The target is CheW from Halanaerobium, a positive regulator of CheA protein activity.

Target sequence: MNNKTSKEKQEKYIIFTLAGKQFGVHIKQTREILSSKELTLVPESPDYIAGLIDLRGMVVPVVDLQLRLNITQEANSQPENSGVIIIVELDDLTAGMMVEEVKEIKELHQEEIAELPKLAQKIDRKYIAGVGRTEGAELLMLLDLKQVLSAEEMNQLQHLDKNIVS

Starting nanobody, numbered sequentially along the chain: EVQLVESGGGTVQPGGSLRLSCEVSGTTVSENTSGWDRQAPGKQRELVATIWASGFTVYADSVKGRFAISRDKDKNTVYLEMNNLKPEDTAVYYCDVDVYEEDSGSRETSWGQGTQVTVSS

In silico complex, binder last:
């Protein structure tokens, strides 16, 4: 019975693009954002690994987020050597998430954020923290970047890092 | 211990400008993430601008194009240039530094005391 006294909560999201479409990530998930950076390719890595970067002495694997999420079904998107990299702290691994462009910070009220409907299956539900509204009534997919890699995949990436360093 | 001291607030008319400063000690602004939040009376604190160690900047939609965050490595200071101020920008502005602790894998945010910005018609 607290509707009249309930405080509205606003959540802050960094808005980025993949294949020209907008997505959001909660700002607290981002450790750092890097502008264009040349990646070191790793021949034996999984397809969704765009490469490695050096982050102040730490070797950080970079996930091609567009490939990981299967956003584009055609070769219409123009692959680039590098894009903007969002650094995320996973449990035992620091990883980069390569995106096309970071646009802005957007505030969403908690009431503007809904759970993904069960019938909407374009992107794996485990990657989705929620769905927000944008201007023009388009839906904004809010990602949980900590869920982009499974525990097994994170373990594989940790071993990749050791193999390269050693 | 990380300490932050904000200054530069004041009262201005709509359309005016202010420059906020945040002097930081106990850590290095160029190696950490810094930002500005604000809190208007009766409202929740909201993020205004962030600058990452890389120099990458991101802004809240409400201030984009009007505000600019920057830093000075030699003075270990974070700035917020505020232009074309509007009454809705009236708030206490807080500086923050988010330090990542490698050993614990945790982040620790330190905040300043705040500086009042008032935009009155």
């Amino acid at each position: 019975m607290n509707n009249k006294t309930s405080k509205e909560k606003q959540e802050k999201y960094i808005i980025f693009t993949l294949a020209g479409k907008q997505f959001g990530v909660h700002i607290k998930q981002t450790r750092e954002i890097l502008s264009s950076k040349e990646l070191t390719l790793v021949p034996e890595s999984p397809d969704y690994i765009a490469g490695l970067i050096d982050l102040r002495g730490m070797v950080v694997p970079v996930v091609d987020l567009q490939l990981r999420l299967n956003i584009t079904q055609e070769a219409n998107s123009q692959p680039e050597n590098s894009g903007v990299i969002i650094i995320v702290e996973l449990d035992d691994l620091t990883a980069g998430m390569m995106v096309e462009e970071v646009k802005e910070i957007k505030e969403l009220h908690q009431e503007e954020i809904a759970e993904l409907p069960k019938l909407a299956q374009k992107i794996d539900r485990k990657y989705i923290a929620g769905v927000g509204r944008t201007e023009g009534a388009e839906l904004l997919m809010l990602l949980d970047l900590k869920q982009v890699l499974s525990a097994e995949e994170m373990n594989q990436l940790q071993h990749l890092d050791k193999n390269i360093v050693s | 211990e990380v300490q932050l001291v904000e200054s530069g607030g004041g009262t201005v008319q709509p359309g005016g400008s202010l420059r906020l400063s945040c002097e930081v000690s106990g850590t290095t602004v160029s190696e950490n993430t810094s930002g500005w939040d604000r809190q208007a009376p009766g409202k929740q604190r909201e993020l205004v601008a962030t600058i990452w160690a890389s120099g990458f900047t991101v802004y809240a939609d409400s201030v984009k194009g009007r505000f600019a965050i920057s830093r000075d490595k030699d003075k270990n200071t974070v700035y917020l240039e505020m232009n074309n101020l509007k009454p809705e920008d009236t708030a206490v502005y807080y500086c923050d530094v988010d330090v990542y602790e490698e050993d614990s894998g945790s982040r620790e945010t330190s905040w300043g005391q705040g500086t009042q910005v008032t935009v009155s018609s």

Every structure and effect on binding described here comes from computational prediction rather than measurement.

## Variant 1: Y100R

Q: What happens with Y100R, in the binder's CDR3?

A: Predicted stability stays about the same. Tyrosine packs against target R31 and E89 and hydrogen-bonds to E89. Arginine forms a salt bridge with E89 but brings positive charge near R31, which loses its bridge to binder E102. These effects may roughly cancel.

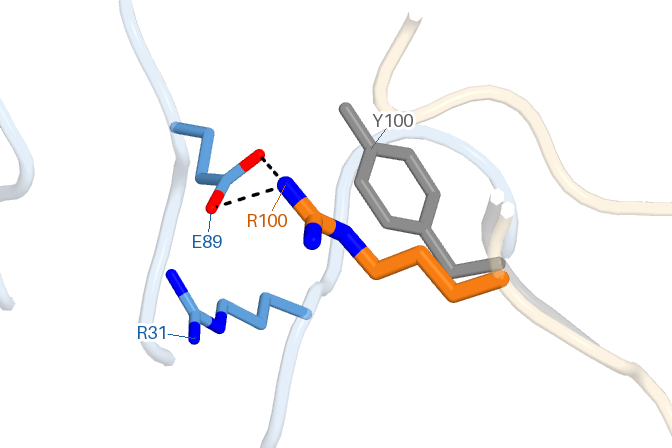
Y100R beside target R31 and E89, with the old binder laid onto the new pose (old side chain gray, new orange, target residues blue). These views use one predicted model apiece and draw its polar contacts as dashes; the text goes by what most predictions agree on, which may be fewer bonds.

## Variant 2: S54F/F56H

Q: How does the CDR2 pair S54F/F56H fare?

A: It is predicted to destabilize the complex. In the parent sequence, S54 hydrogen-bonds to target E32 and I33, while F56 rests on target I33, S35, V84 and V102. The variant cannot be placed reliably, and neither mutation can be blamed individually.

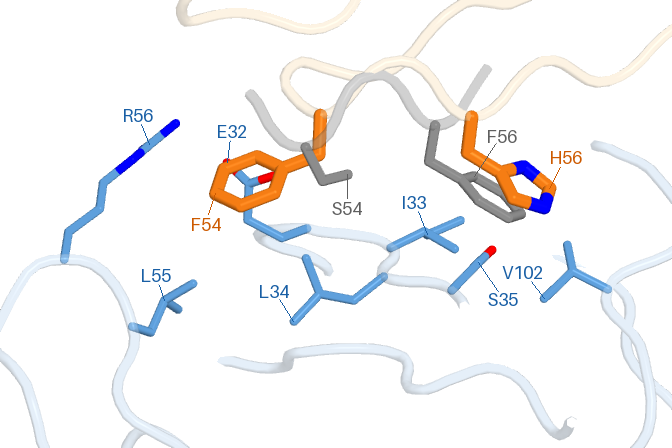
S54F/F56H with target E32, I33, L34, S35 and V102.

## Variant 3: F56W

Q: What does the larger ring of F56W do in CDR2?

A: The mutation is predicted to destabilize the complex greatly. No dependable pose emerges, but the mostly hydrophobic strand surface around target I33, V84 and V102 may fit phenylalanine better than the bulkier indole.

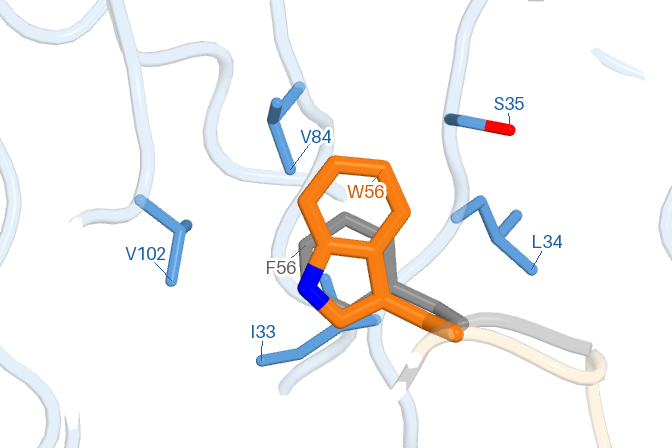
F56W with target I33, L34, S35, V84 and V102.

## Variant 4: S54N

Q: What if S54N exchanges a CDR2 hydroxyl for an amide?

A: Strong destabilization is predicted. Binder S54 hydrogen-bonds through its backbone to target E32, bonds to the backbone of target I33 and touches L34. Asparagine may be too long for this arrangement, though its own placement is uncertain.

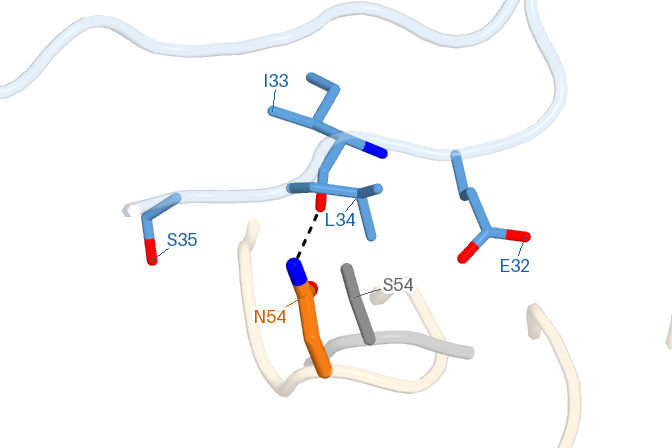
S54N with target E32, I33, L34 and S35.

## Variant 5: S54L

Q: How does the hydrophobic mutation S54L compare with the parent sequence?

A: Leucine is predicted to destabilize the complex. It keeps the backbone hydrogen bond to target E32 and packs against E32 and L34, but the bond to target I33 disappears. Hydrophobic contact apparently does not make up for it.

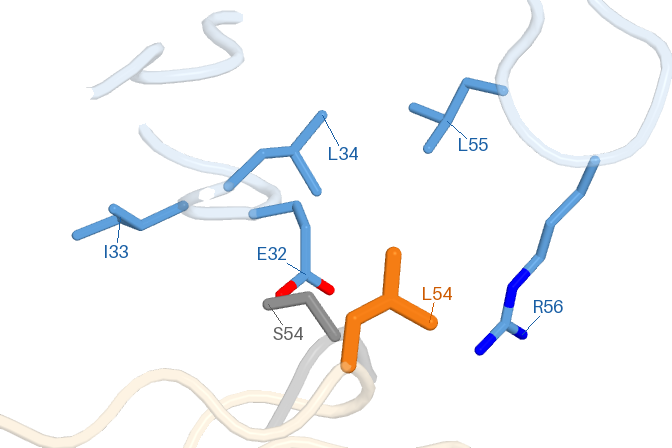
S54L with target E32, I33, L34, L55 and R56.

## Variant 6: S54T

Q: And S54T, which adds a methyl group beside the hydroxyl?

A: This too is predicted to destabilize the complex. Threonine retains the bond to the backbone of target I33 and the contact with L34, but loses the backbone bond to target E32. Its branch may nudge the loop out of position.

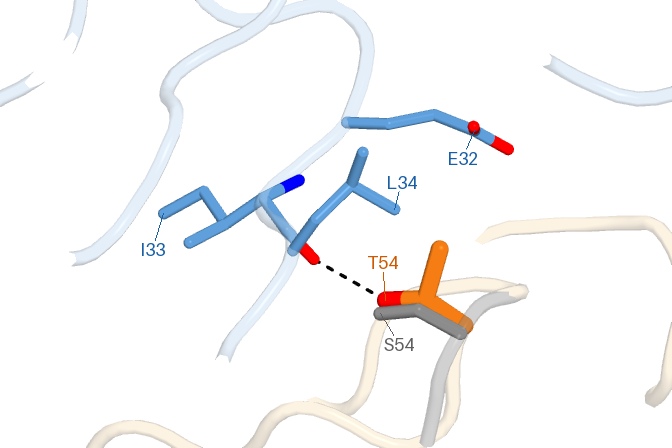
S54T with target E32, I33 and L34.

## Variant 7: Y100K

Q: Back in CDR3, what comes of Y100K?

A: The complex is predicted to be about as stable as before. Lysine finds no lasting partner where tyrosine touched target R31 and E89, and binder E102 loses its salt bridge to R31. This patch seems to contribute little. The parent sequence keeps Y100.

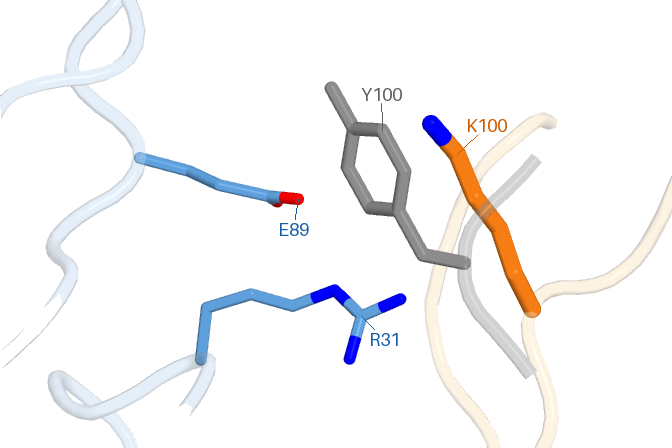
Y100K with target R31 and E89.

## Variant 8: F56W/E102D

Q: What is the effect of F56W/E102D, spanning CDR2 and CDR3?

A: The pair is predicted to destabilize the complex. It enlarges the ring lying on target I33 and V102 and shortens the acid paired with target R31. The loss is milder than with F56W alone, but there is no reliable pose to explain why.

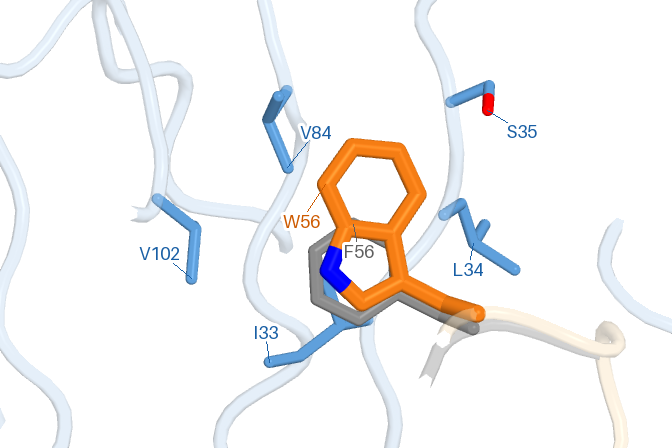
F56W with target I33, L34, S35, V84 and V102.

## Variant 9: T50H/A53G/F56L

Q: Where does T50H/A53G/F56L, all in CDR2, lead?

A: It is predicted to destabilize the complex severely. In the parent sequence, T50 only grazes target I105, and A53 grazes target E32. Losing the F56 ring, adding histidine's bulk or loosening the loop with glycine could each matter, and the variant's pose is unresolved.

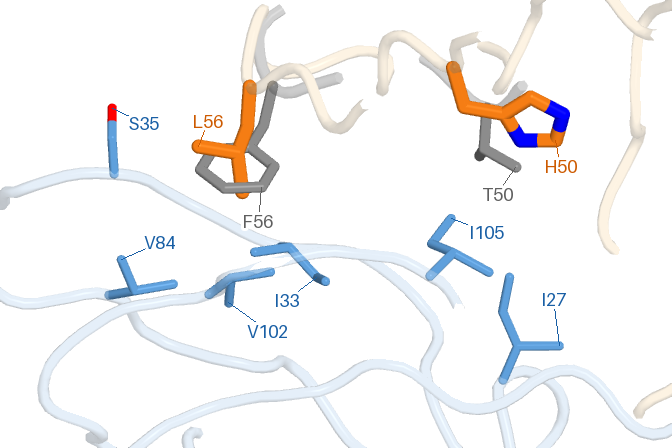
F56L and T50H with target I27, I33, S35, V84, V102 and I105.

## Variant 10: S54I

Q: What should we expect from S54I in CDR2?

A: A large destabilization is predicted, with no trustworthy pose. Isoleucine branches like threonine but has no hydroxyl to offer the backbone of target I33. Every replacement tried here is bigger than serine, suggesting that this strand needs a small hydrogen-bonding partner.

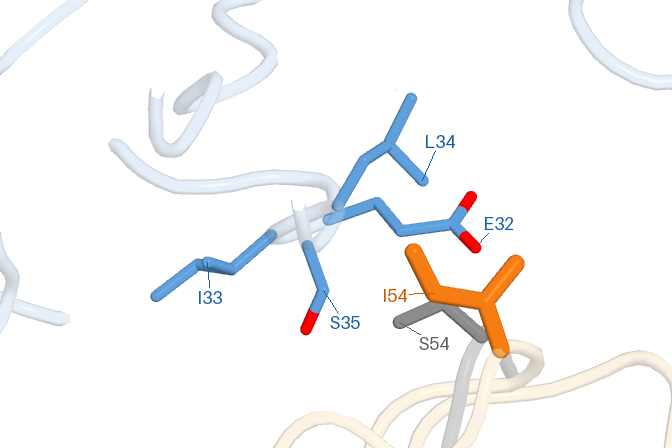
S54I, laid onto the earlier design's pose, with target E32, I33, L34 and S35.

## Variant 11: S34A/W52F

Q: How does the complex respond to S34A/W52F, in CDR1 and CDR2?

A: The pair is predicted to stabilize it, and this variant becomes the parent sequence. Binder W52 lay against target I14, E32 and I33, whereas F52 meets T30, E32 and I33. The smaller ring may sit better along this strand. Binder position 34 has no persistent target contact either way, but alanine could help indirectly, so the credit belongs to the pair.

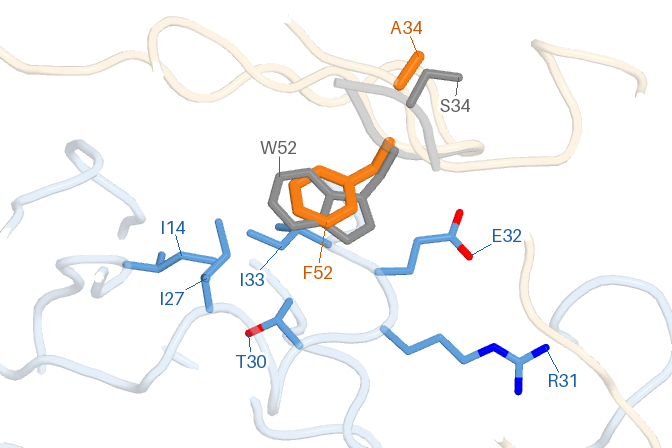
S34A/W52F with target I14, I27, T30, R31, E32 and I33.

## Variant 12: E101P

Q: What happens when E101P puts a proline into CDR3?

A: It is predicted to stabilize the complex and is carried forward. Neither glutamate nor proline holds a contact with the target, but binder R107 now packs against target K28. Proline restricts the backbone and may favor a loop shape that positions R107.

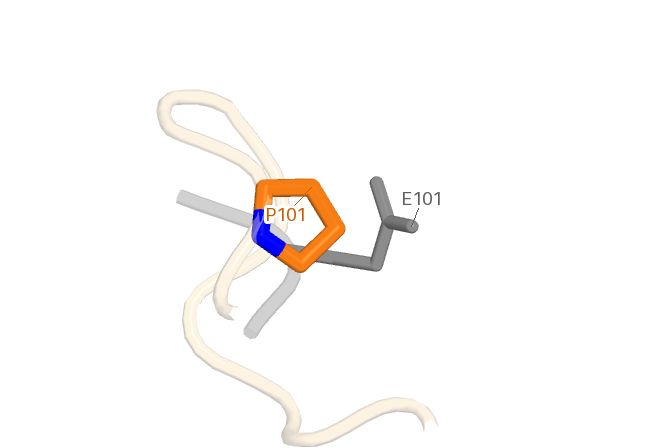
E101P, with no target residue close enough to draw.

## Variant 13: F52N/R107Q

Q: What do two amides, F52N/R107Q, do in CDR2 and CDR3?

A: They are predicted to destabilize the complex sharply, and the binder docks differently. In the parent sequence, F52 covers target T30 through I33, while R107 hydrogen-bonds to the backbone of target I27 and T30 and touches K28. In the variant, N52 takes over those backbone partners, and Q107 moves to target Q10 and E11. Lost ring packing is a plausible cause, but the mutations are not tested separately.

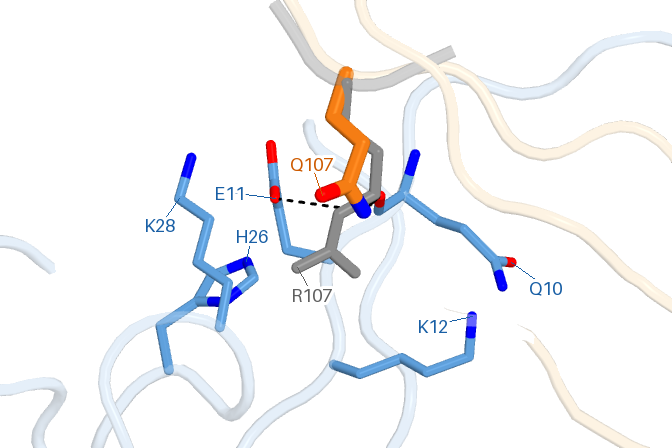
R107Q with target Q10, E11, K12, H26 and K28, the old binder laid onto the new pose.

## Variant 14: E108R

Q: What follows from reversing a CDR3 charge with E108R?

A: Predicted stability is essentially unchanged, and the parent sequence keeps E108. Neither side chain engages the target consistently, which probably explains the tolerance.

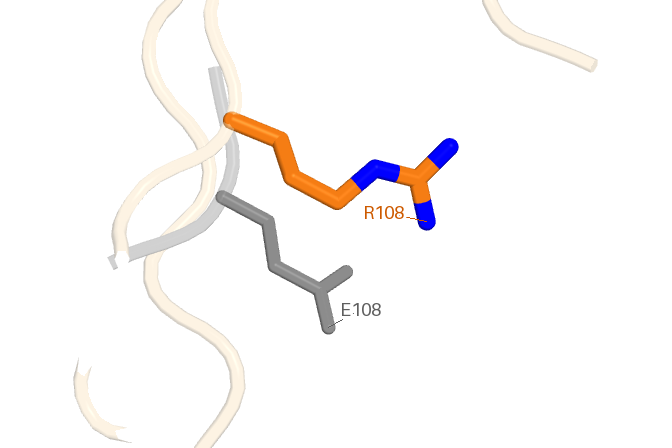
E108R, with no target residue near enough to show.

## Variant 15: D98T/S106G/T109V

Q: How does the CDR3 combination D98T/S106G/T109V fare?

A: It is predicted to stabilize the complex, and all three mutations join the parent sequence. None of these positions has a lasting target contact before or after, and binder R107 even loses its bond to the backbone of target I27. The contacts do not explain the gain.

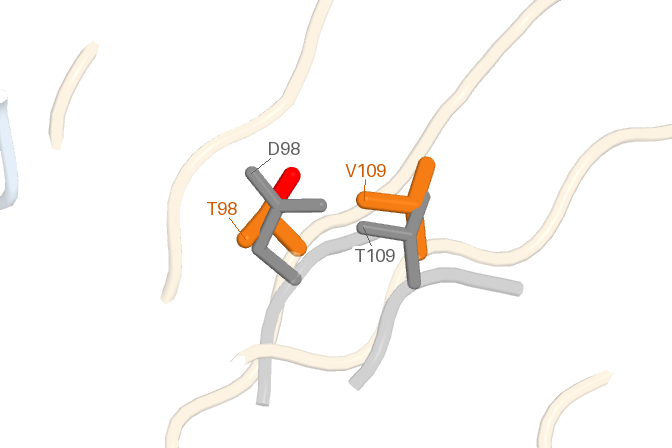
T109V and D98T, with no target residue close enough to draw.

## Variant 16: V58H/Y59F

Q: What does V58H/Y59F do in CDR2?

A: The pair is predicted to destabilize the complex greatly, leaving no convincing pose. Binder V58 normally nestles against target V102, E104 and I105, while Y59 pairs backbone to backbone with I105. Phenylalanine could in principle keep that bond, so the larger, more polar histidine is the likelier cause, although no variant isolates it.

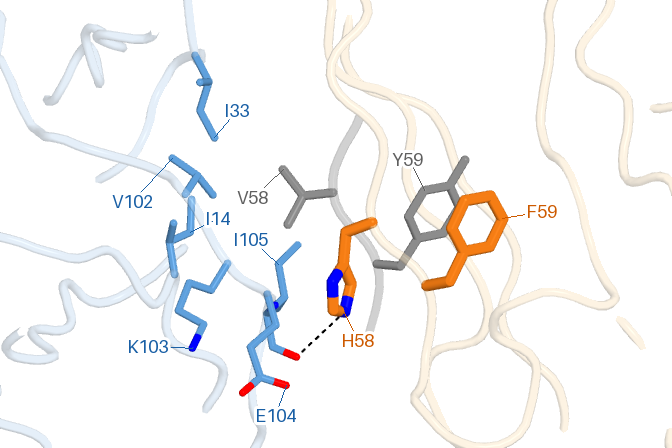
V58H/Y59F with target I14, I33, V102, K103, E104 and I105.

## What the predictions favor

The best design carries S34A/W52F/D98T/E101P/S106G/T109V. It is predicted to form a far more stable complex than the starting nanobody, with a confidently modelled interface.

Final sequence: EVQLVESGGGTVQPGGSLRLSCEVSGTTVSENTAGWDRQAPGKQRELVATIFASGFTVYADSVKGRFAISRDKDKNTVYLEMNNLKPEDTAVYYCDVTVYPEDSGGREVSWGQGTQVTVSS

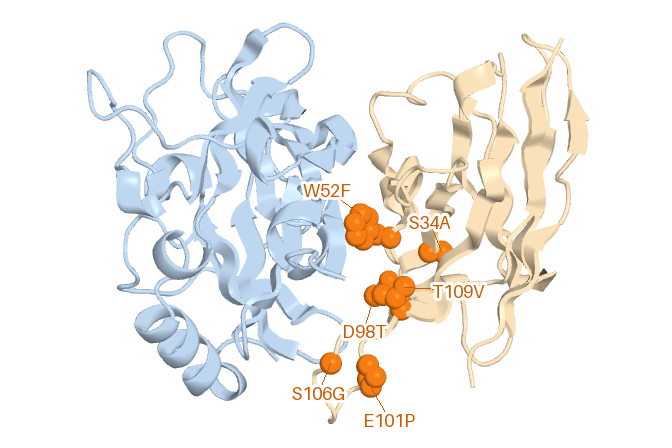
The whole final complex, with the target pale blue, the binder pale orange and side chains that differ from the start as orange spheres.

The predictions favor a CDR2 fitted closely to CheW's strands. That means an aromatic ring at binder position 52, here phenylalanine together with A34, against target T30 through I33. It also means serine at 54 to hydrogen-bond with target E32 and I33, and phenylalanine at 56 on target I33 and V102. Compact V58 and the backbone of Y59 engage the strand around target I105. From the framework, L47 packs against target K12, I27 and I105, and K64 forms a salt bridge with target E104, though neither is varied.

In CDR3, the predictions favor P101 and the T98/G106/V109 combination, perhaps for loop shape, with R107 resting on target K28. Binder positions 100 and 108 accept positive charge without benefit. The changes to avoid are larger residues at 54, replacements for F56, and the pairs F52N/R107Q and V58H/Y59F.